The target was a BadM/Rrf2 family transcriptional regulator from Hyphomicrobiales.

Target sequence: MRLTVQTDYALRILMALAACHPEHLSVSAMAERFNVSGNHLMKTAQTLIRNGFAVAVRGRGGGIRLARPASDIVVADVVRAVEPDFAIVECFQRAGCCFLPGCRLKSLLAEARSSFLATLAGETLEGLVAGSKVPLPGDSRSAAE

Starting minibinder sequence: GEKITRENILADGEPMKDGDDWYLFVLVVDYDGEIDLYKIPAPKDISDEEYDRKIDELLESLN

Structure prediction before any mutation:
């Protein structure tokens, strides 16, 4: 079981934005810092903007910033927004379900998925960043300078 | 339909590397609310004038 690369990028982007809030960060600077392709990072930024986690700052000196305070961003909501399918096994999919009434494996895996999401639902982006040292693109752009 | 202008640019910025080459990445929103990503060849050290020209060329191509 593995979260997608897009979810990894989304969380990295959001942690960097939270560490610099209310300043925006250049997408190109983040792509360089995280050593990821510009295409993947812009597609991830697109998803974050569509879902209301980030807003764009247009122009050459632009980028993205948080759309909401980091305290209002629940980690589980980010994962749900960027993961296209959170089914652990085919039994969660209608067409592939070899079901029996009372299937203990299906119910056990559903509970495990719920526990995973419940853990993430207990954490905000603010709390996540407060416990971490978040590397930022470029020292001279740090608001803490 | 409606003419796509600079008001439809949602996000852009400095050129970024993809593979061995450099590109401008531009998010454009149309009047139906659809967001599209465009990838335009551009040098890393693009001048302001050439940047604006490439943006204008993209927008013209969408109309």
């Amino acid at each position: 079981m593995r979260l997608t690369v897009q979810t990894d990028y989304a969380l990295r982007i959001l942690m960097a934005l939270a560490a610099c809030h209310p300043e925006h960060l250049s997408v190109s600077a983040m792509a360089e810092r995280f050593n990821v392709s510009g295409n993947h990072l812009m597609k991830t930024a697109q998803t974050l903007i569509r879902n209301g986690f980030a807003v764009a700052v247009r122009g050459r000196g632009g980028g993205i910033r948080l759309a909401r305070p980091a305290s209002d961003i629940v980690v589980a909501d980010v994962v749900r927004a960027v993961e296209p399918d959170f089914a652990i096994v085919e039994c969660f999919q209608r067409a592939g379900c070899c079901f029996l009434p009372g299937c203990r494996l299906k119910s056990l895996l559903a509970e495990a998925r719920s526990s995973f999401l419940a853990t993430l639902a207990g954490e905000t982006l603010e709390g996540l960043v407060a416990g971490s040292k978040v590397p930022l693109p470029g020292d001279s752009r740090s608001a803490a300078e | 339909g409606e003419k796509i202008t600079r008001e439809n640019i949602l996000a852009d910025g400095e050129p970024m590397k993809d593979g061995d080459d450099w590109y401008l990445f531009v998010l454009v929103v149309d009047y139906d609310g659809e967001i599209d990503l465009y990838k335009i060849p551009a040098p890393k050290d693009i001048s302001d004038e050439e940047y604006d020209r490439k943006i204008d060329e993209l927008l013209e191509s969408l109309n």

Nothing here rests on binding measurements: every structure and every outcome is a computed prediction.

## Design 1: I35→N + D48→E

Carrying I35→N + D48→E, the binder was impaired in predicted binding relative to the starting sequence, which remained the working design. On the binder's fourth strand, I35 had made backbone hydrogen bonds to target Q46 and R50, whereas asparagine only rested against Q46. In the binder's helix, E48 preserved the salt bridge to target R60. The lost hydrogen bonds made position 35 the likelier cause, though neither mutation was tested alone.

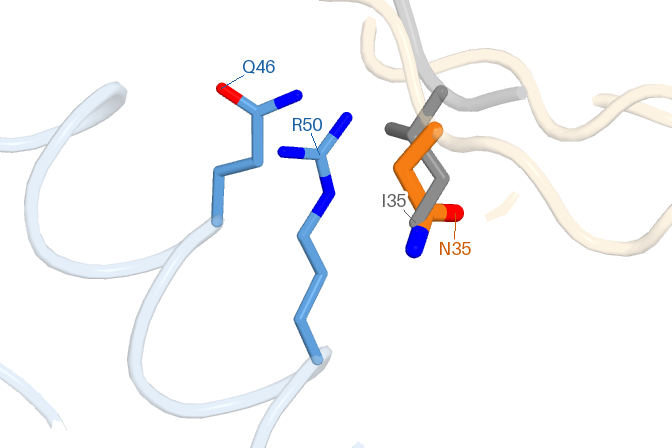
I35→N beside target Q46 and R50, with the old side chain in gray, the new one in orange and target residues in blue. Throughout, dashed lines are the polar contacts of just the one model drawn; the text follows the consensus of the predictions, so the two can differ.

## Design 2: I9→L + D12→E

Against the working design, I9→L + D12→E was predicted to give a better binder, and both mutations were kept. Binder loop residue I9 had only grazed target R58, while L9 formed a backbone hydrogen bond to it. On the first strand, binder E12 lay against target G59 and bonded to its backbone, as aspartate had. Leucine branches farther from the main chain than isoleucine, which may have let the loop settle closer.

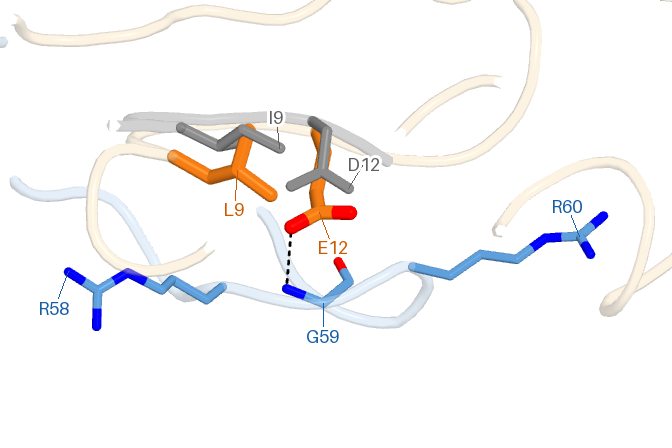
I9→L + D12→E with target R58, G59 and R60.

## Design 3: L9→I + E14→F

Following L9→I + E14→F, the binder was expected to hold the target far less tightly. No reliable bound structure emerged, so new contacts could not be read. Previously, binder L9 had bonded to target R58, and binder loop residue E14 had formed a salt bridge with target R60. Since the starting sequence had docked with I9, removing the negative charge beside that arginine seemed the more probable problem.

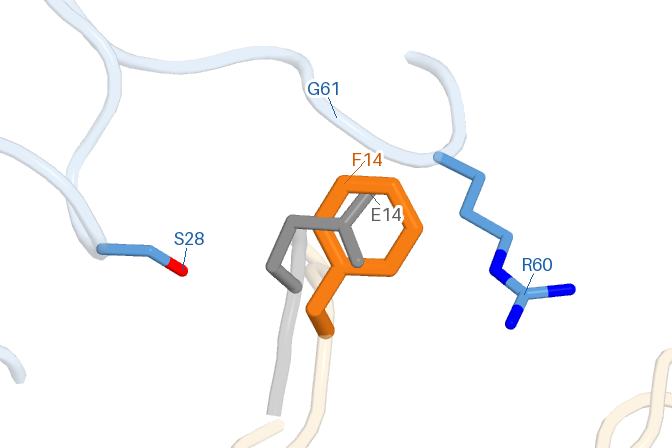
E14→F with target S28, R60 and G61.

## Design 4: L9→F + I35→K

Due to L9→F + I35→K, the modelled interaction was severely undermined, and again the binder could not be placed with confidence. Its L9 had hydrogen-bonded to target R58, and its I35 to target Q46 and R50. A bulky ring might have crowded the loop, or lysine might have been repelled by the positive R50, but both ideas remained conjecture.

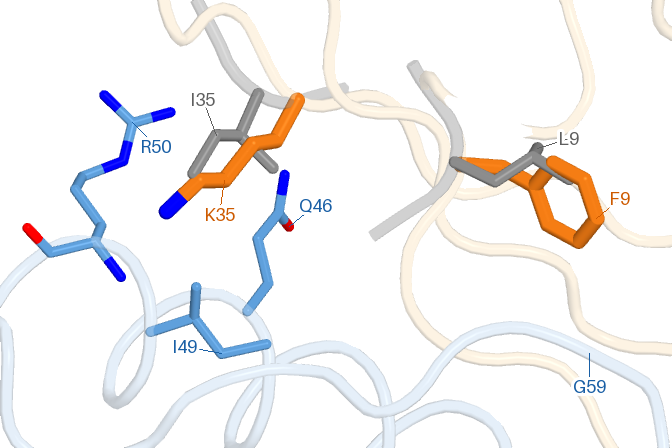
L9→F + I35→K with target Q46, I49, R50 and G59.

## Design 5: A11→M + E14→D

Carrying A11→M + E14→D, the binder improved in predicted binding and became the working design. On its first strand, the small A11 had scarcely reached target M42 and A56. Methionine lay against both, along with target V27, G63 and I64. The shorter binder D14 stopped packing on target R60 but retained the salt bridge. Filling a largely hydrophobic pocket with a long, flexible side chain was the most plausible source of the gain.

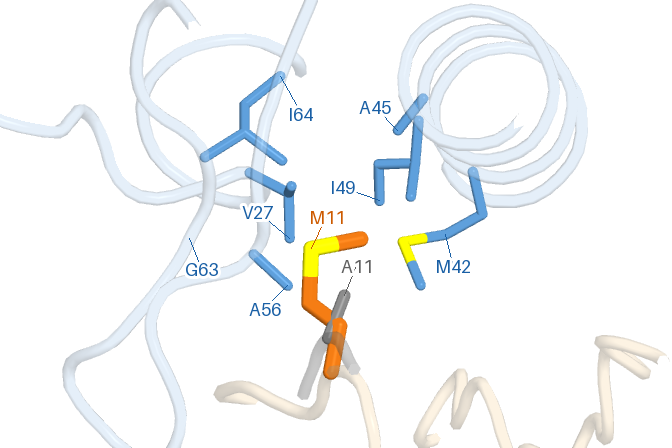
A11→M among target V27, M42, A56, G63 and I64.

## Design 6: M11→E + E12→F

Against the working design, M11→E + E12→F was predicted to leave a poorer binder. Binder E11 sat outside the methionine's pocket and paired its backbone with target G59. Binder F12 left G59 and entered the pocket instead, touching target V27, M42, I49, A56, G63 and I64. The strand apparently shifted to bury the ring and keep the charge out, but refilling the pocket this way did not match the earlier arrangement.

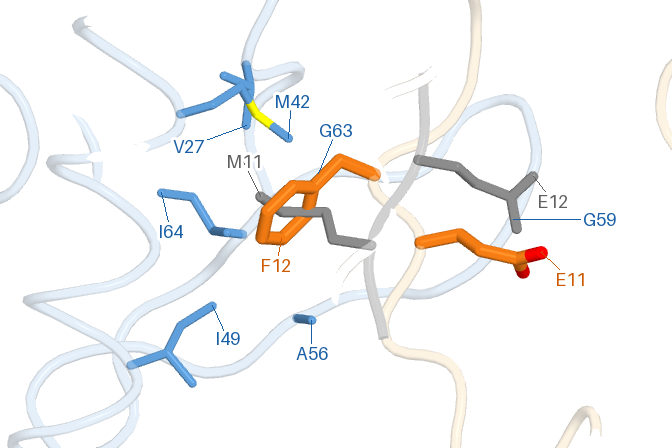
M11→E + E12→F with target V27, M42, A56, G59 and I64.

## Design 7: R6→Q + E12→Q

Following R6→Q + E12→Q, the binder was expected to bind about as tightly as the working design, which was retained. Binder loop position 6 lost its backbone hydrogen bond to target R58, while binder Q12 rested on target G59 as glutamate had. Neither that bond nor the charge at position 12 appeared essential here, although opposing effects could have cancelled.

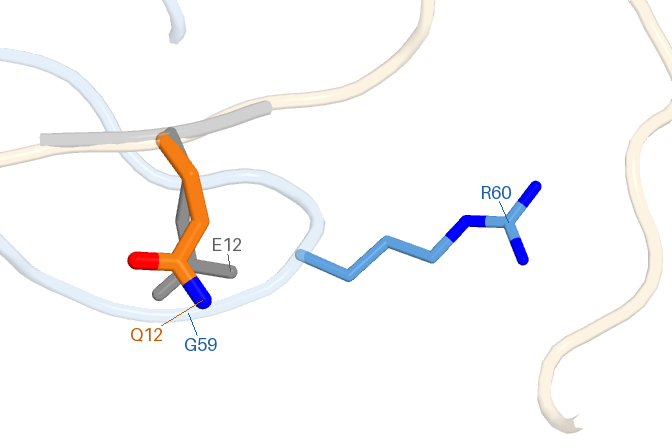
E12→Q beside target G59 and R60.

## Design 8: G13→S + D36→M

Due to G13→S + D36→M, the modelled interaction was reinforced, and both mutations entered the working design. Neither binder position, 13 in a loop or 36 on the fourth strand, made much contact before or after. Elsewhere, binder E12 gained backbone-to-backbone hydrogen bonds with target G61 and G62, and binder M11 exchanged target I64 for G62. Binder L10 and I35 lost their packing on target A56 and Q46, respectively.

Serine allows fewer backbone shapes than glycine, so it may have steadied its neighbor against the target's glycine-rich loop. A contribution from M36 could not be excluded.

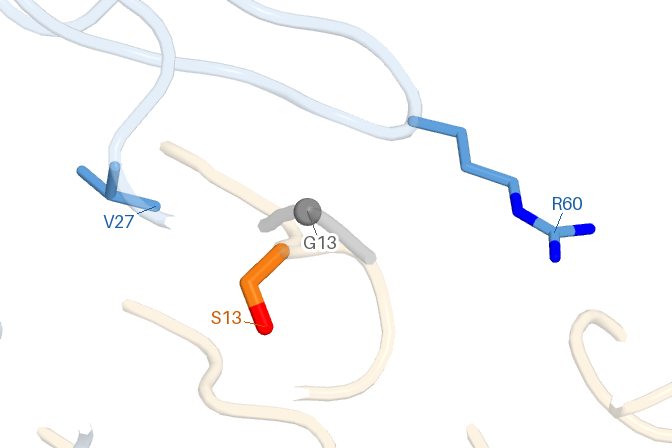
G13→S with target V27 and R60.

## Design 9: M16→I + S47→A

Carrying M16→I + S47→A, the binder was impaired in computed binding relative to the working design. On its second strand, M16 had spanned target V27, S28, G38, L41 and M42. Isoleucine picked up target A31 but no longer reached L41 or M42, suggesting that this patch suited a longer, unbranched chain. Binder loop position 47 had little contact as either serine or alanine.

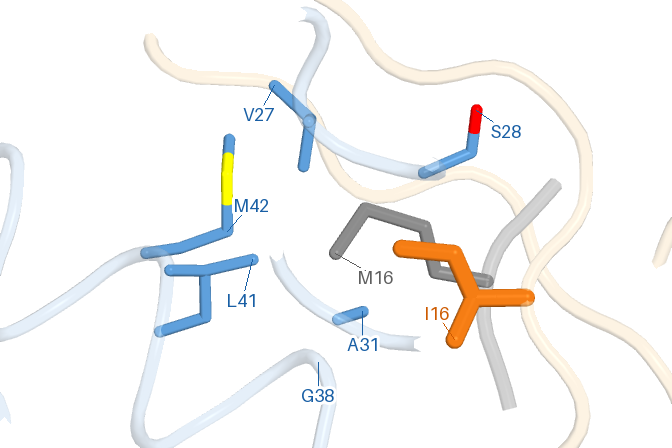
M16→I among target V27, S28, A31, G38, L41 and M42.

## Design 10: M36→S + L37→H

Against the working design, M36→S + L37→H was predicted to make a poorer binder. On the fourth strand, binder L37 had covered target M42 and K43, and histidine kept only M42. Binder position 36 stayed at the margin of target Q46. Leucine probably suited the methionine and the lysine's hydrocarbon stem better than a polar ring did, though binder M11 and E12 also lost their contacts with target G62.

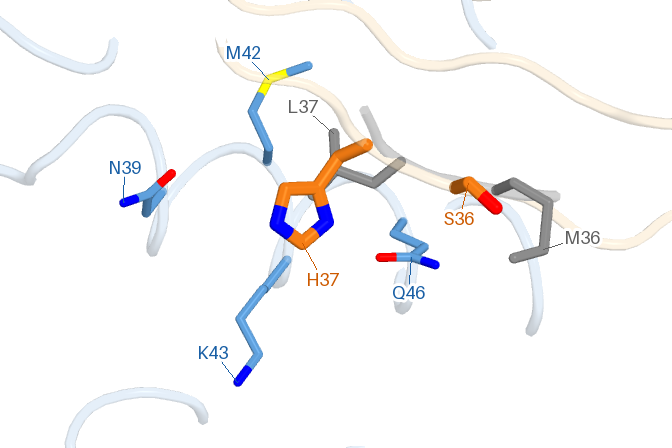
M36→S + L37→H with target N39, M42, K43 and Q46.

## Design 11: L10→M + I35→F

Following L10→M + I35→F, the binder was expected to bind much less tightly. On its first strand, M10 reached target A56, which leucine had only brushed. Binder F35 lay against target Q46, I49 and R50 but lacked isoleucine's backbone hydrogen bonds, and binder M11 lost part of its pocket. The larger ring may have displaced the fourth strand, a cost that added packing would not necessarily repay.

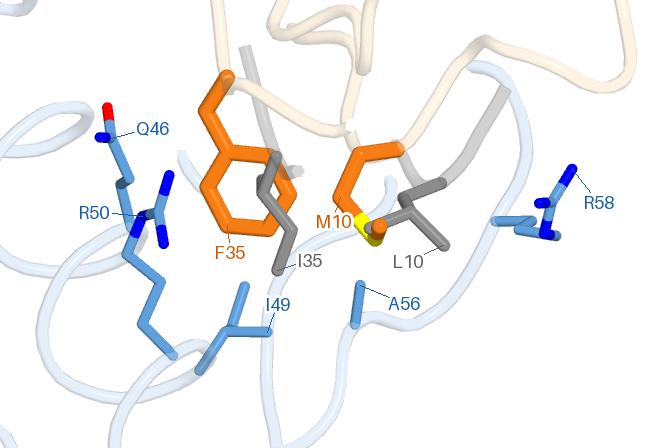
L10→M + I35→F with target Q46, I49, R50, A56 and R58.

## Design 12: L9→R + K39→L

Due to L9→R + K39→L, the predicted interaction was greatly undermined. Binder R9 kept the backbone hydrogen bond to target R58, and binder position 39, on the fourth strand, still hardly met target N39. Binder M11 traded target A56 for I64, and binder M16 lost target L41. These modest shifts did not explain so large a drop, although repulsion between the two arginines was one possibility.

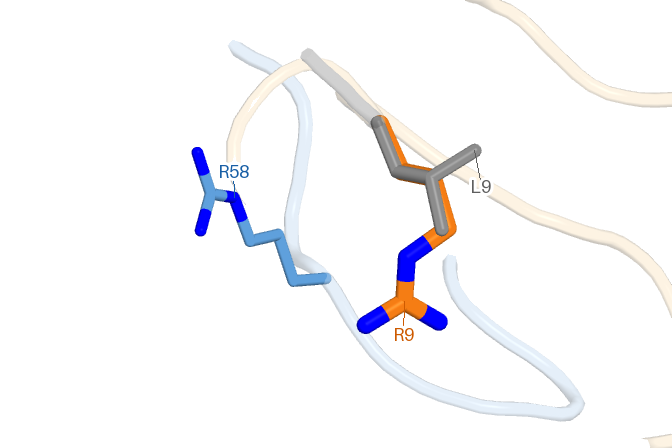
L9→R beside target R58.

## Design 13: I35→Q + L37→Q

With I35→Q + L37→Q, the binder was impaired in predicted binding compared with the working design. Its Q35 preserved the backbone hydrogen bonds to target Q46 and R50 but gave up packing on I49 and R50. Its Q37 gained a hydrogen bond to target N39 and kept M42, while losing K43. Hydrogen bonds apparently could not substitute for nonpolar contact along this target helix.

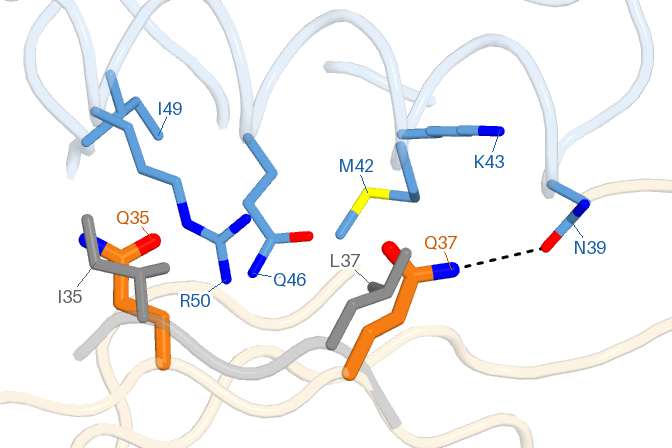
I35→Q + L37→Q with target N39, M42, K43, Q46, I49 and R50.

## Design 14: E12→R + I35→Y

Against the working design, E12→R + I35→Y was predicted to leave a far poorer binder. Binder R12 lay on target G59 and R60, without glutamate's backbone pairing to G61 and G62. Binder Y35 touched target Q46 and R50 but lost the hydrogen bonds to them, as phenylalanine had, along with the I49 contact. Disturbing two separate anchors at once could have accounted for the size of the loss.

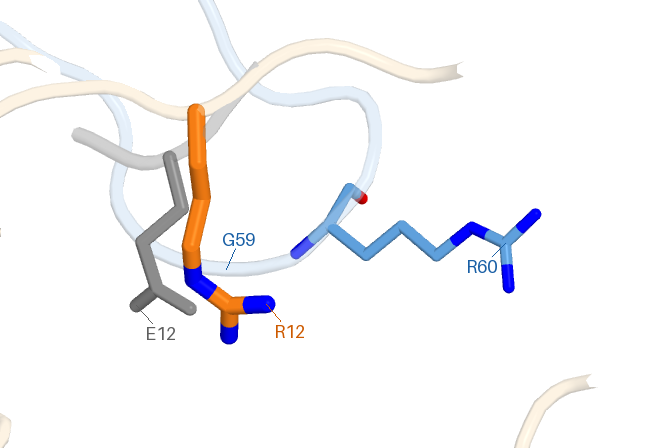
E12→R beside target G59 and R60.

## Design 15: L9→P + F25→V

Following L9→P + F25→V, the binder was expected to bind far less tightly, and no trustworthy complex was obtained. On its third strand, F25 had covered target G38, N39 and M42, a surface that valine was probably too small to span. Proline restricts the backbone and has no amide hydrogen, so it might also have disrupted the binder loop's bond to target R58.

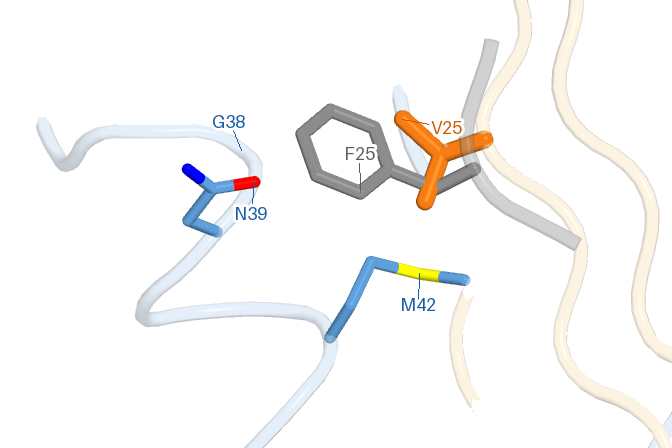
F25→V with target G38, N39 and M42.

## Design 16: M11→E + F25→Y

Due to M11→E + F25→Y, the computed interaction was undermined. Binder Y25 retained phenylalanine's contacts and added a hydrogen bond to the backbone of target N39. Binder E11 bonded to the backbone of target G63 but lost M42, A56 and G62, while binder E12, M16 and D18 also shed contacts. As in design 6, putting a charge at the position that filled the hydrophobic pocket was the likelier liability.

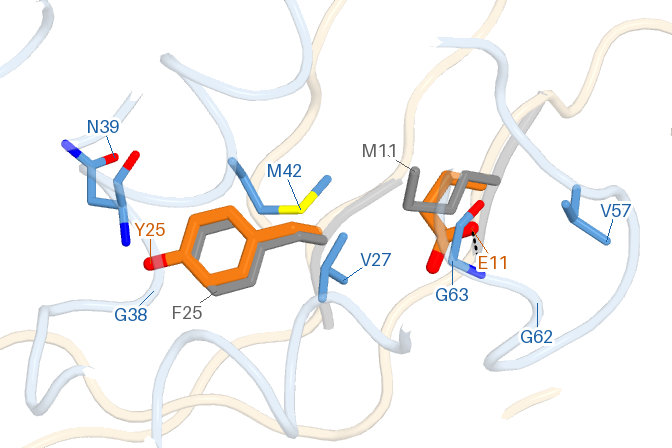
M11→E + F25→Y with target V27, G38, N39, M42, G62 and G63.

## Design 17: D18→E + D48→Q

Carrying D18→E + D48→Q, the binder fell below the working design in predicted binding. On its second strand, D18 had hydrogen-bonded to target S37, and the longer glutamate bonded to the backbone of target G38 instead. The neutral binder Q48 lost the salt bridge and nearly all contact with target R60. Either change could have mattered, as could the loss of binder E12's backbone bond to target G61.

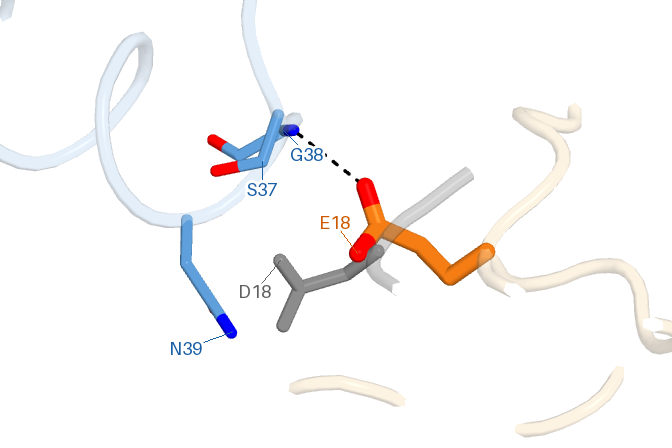
D18→E beside target S37, G38 and N39.

## Design 18: L10→I + D48→Y

Against the working design, L10→I + D48→Y was predicted to leave binding about unchanged, and the pair was not adopted. Binder position 10 still only skimmed target A56, V57 and R58. Binder Y48 replaced the salt bridge to target R60 with packing, while binder E12 gained a salt bridge to target R58. Aromatic rings often lie well against arginine, so these contacts may have compensated for the missing charge.

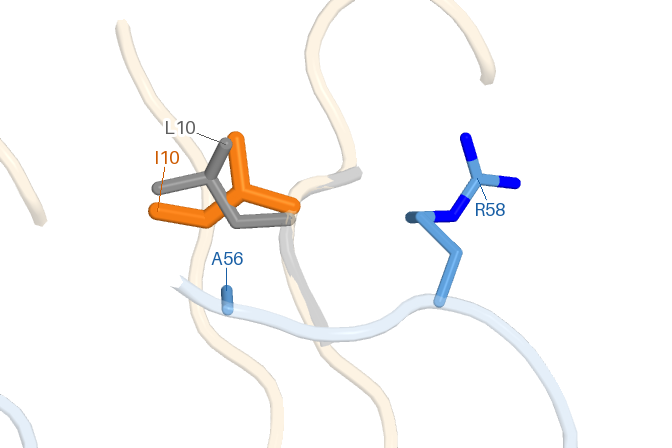
L10→I with target A56 and R58.

## The final design and what the target favored

Design 8 was the best overall, with far better predicted binding than the start and a confidently modelled interface. It carried I9→L + A11→M + D12→E + G13→S + E14→D + D36→M.

Final sequence: GEKITRENLLMESDPMKDGDDWYLFVLVVDYDGEIMLYKIPAPKDISDEEYDRKIDELLESLN

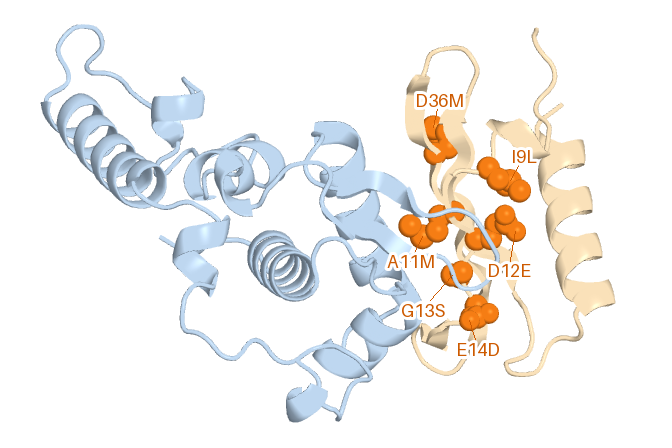
The final complex, with the target in pale blue, the binder in pale orange and side chains that differ from the start as orange spheres.

Because mutations came in pairs, preferences at single positions remained inferences. The predictions favored a hydrophobic center built around target M42. Long, flexible methionines suited binder position 11, in the pocket lined by target V27 and A56, and position 16, which reached target L41. An aromatic ring at binder position 25 and leucine at 37 covered the target helix, alongside the untested binder L27. Binder I35 combined backbone hydrogen bonds to target Q46 and R50 with packing on I49 and R50, and every design that replaced it fared worse.

Along the target's loop from R58 to G62, the predictions favored backbone fit and compatible charge. On the binder, that meant leucine at 9, backbone pairing at 12 with serine beside it, and an acid at 14 facing target R60. Binder position 48 also met R60, through aspartate, although tyrosine appeared tolerable. At the other edge, binder D18 bonded to target S37.

The predictions argued against a charge at binder position 11, shorter side chains at 16 or 25, polar residues at 35 or 37, and aromatic rings at 14 or 35. Designs with proline or phenylalanine at 9 also did badly, as did those adding positive charge at 9, 12 or 35, near the target's arginines.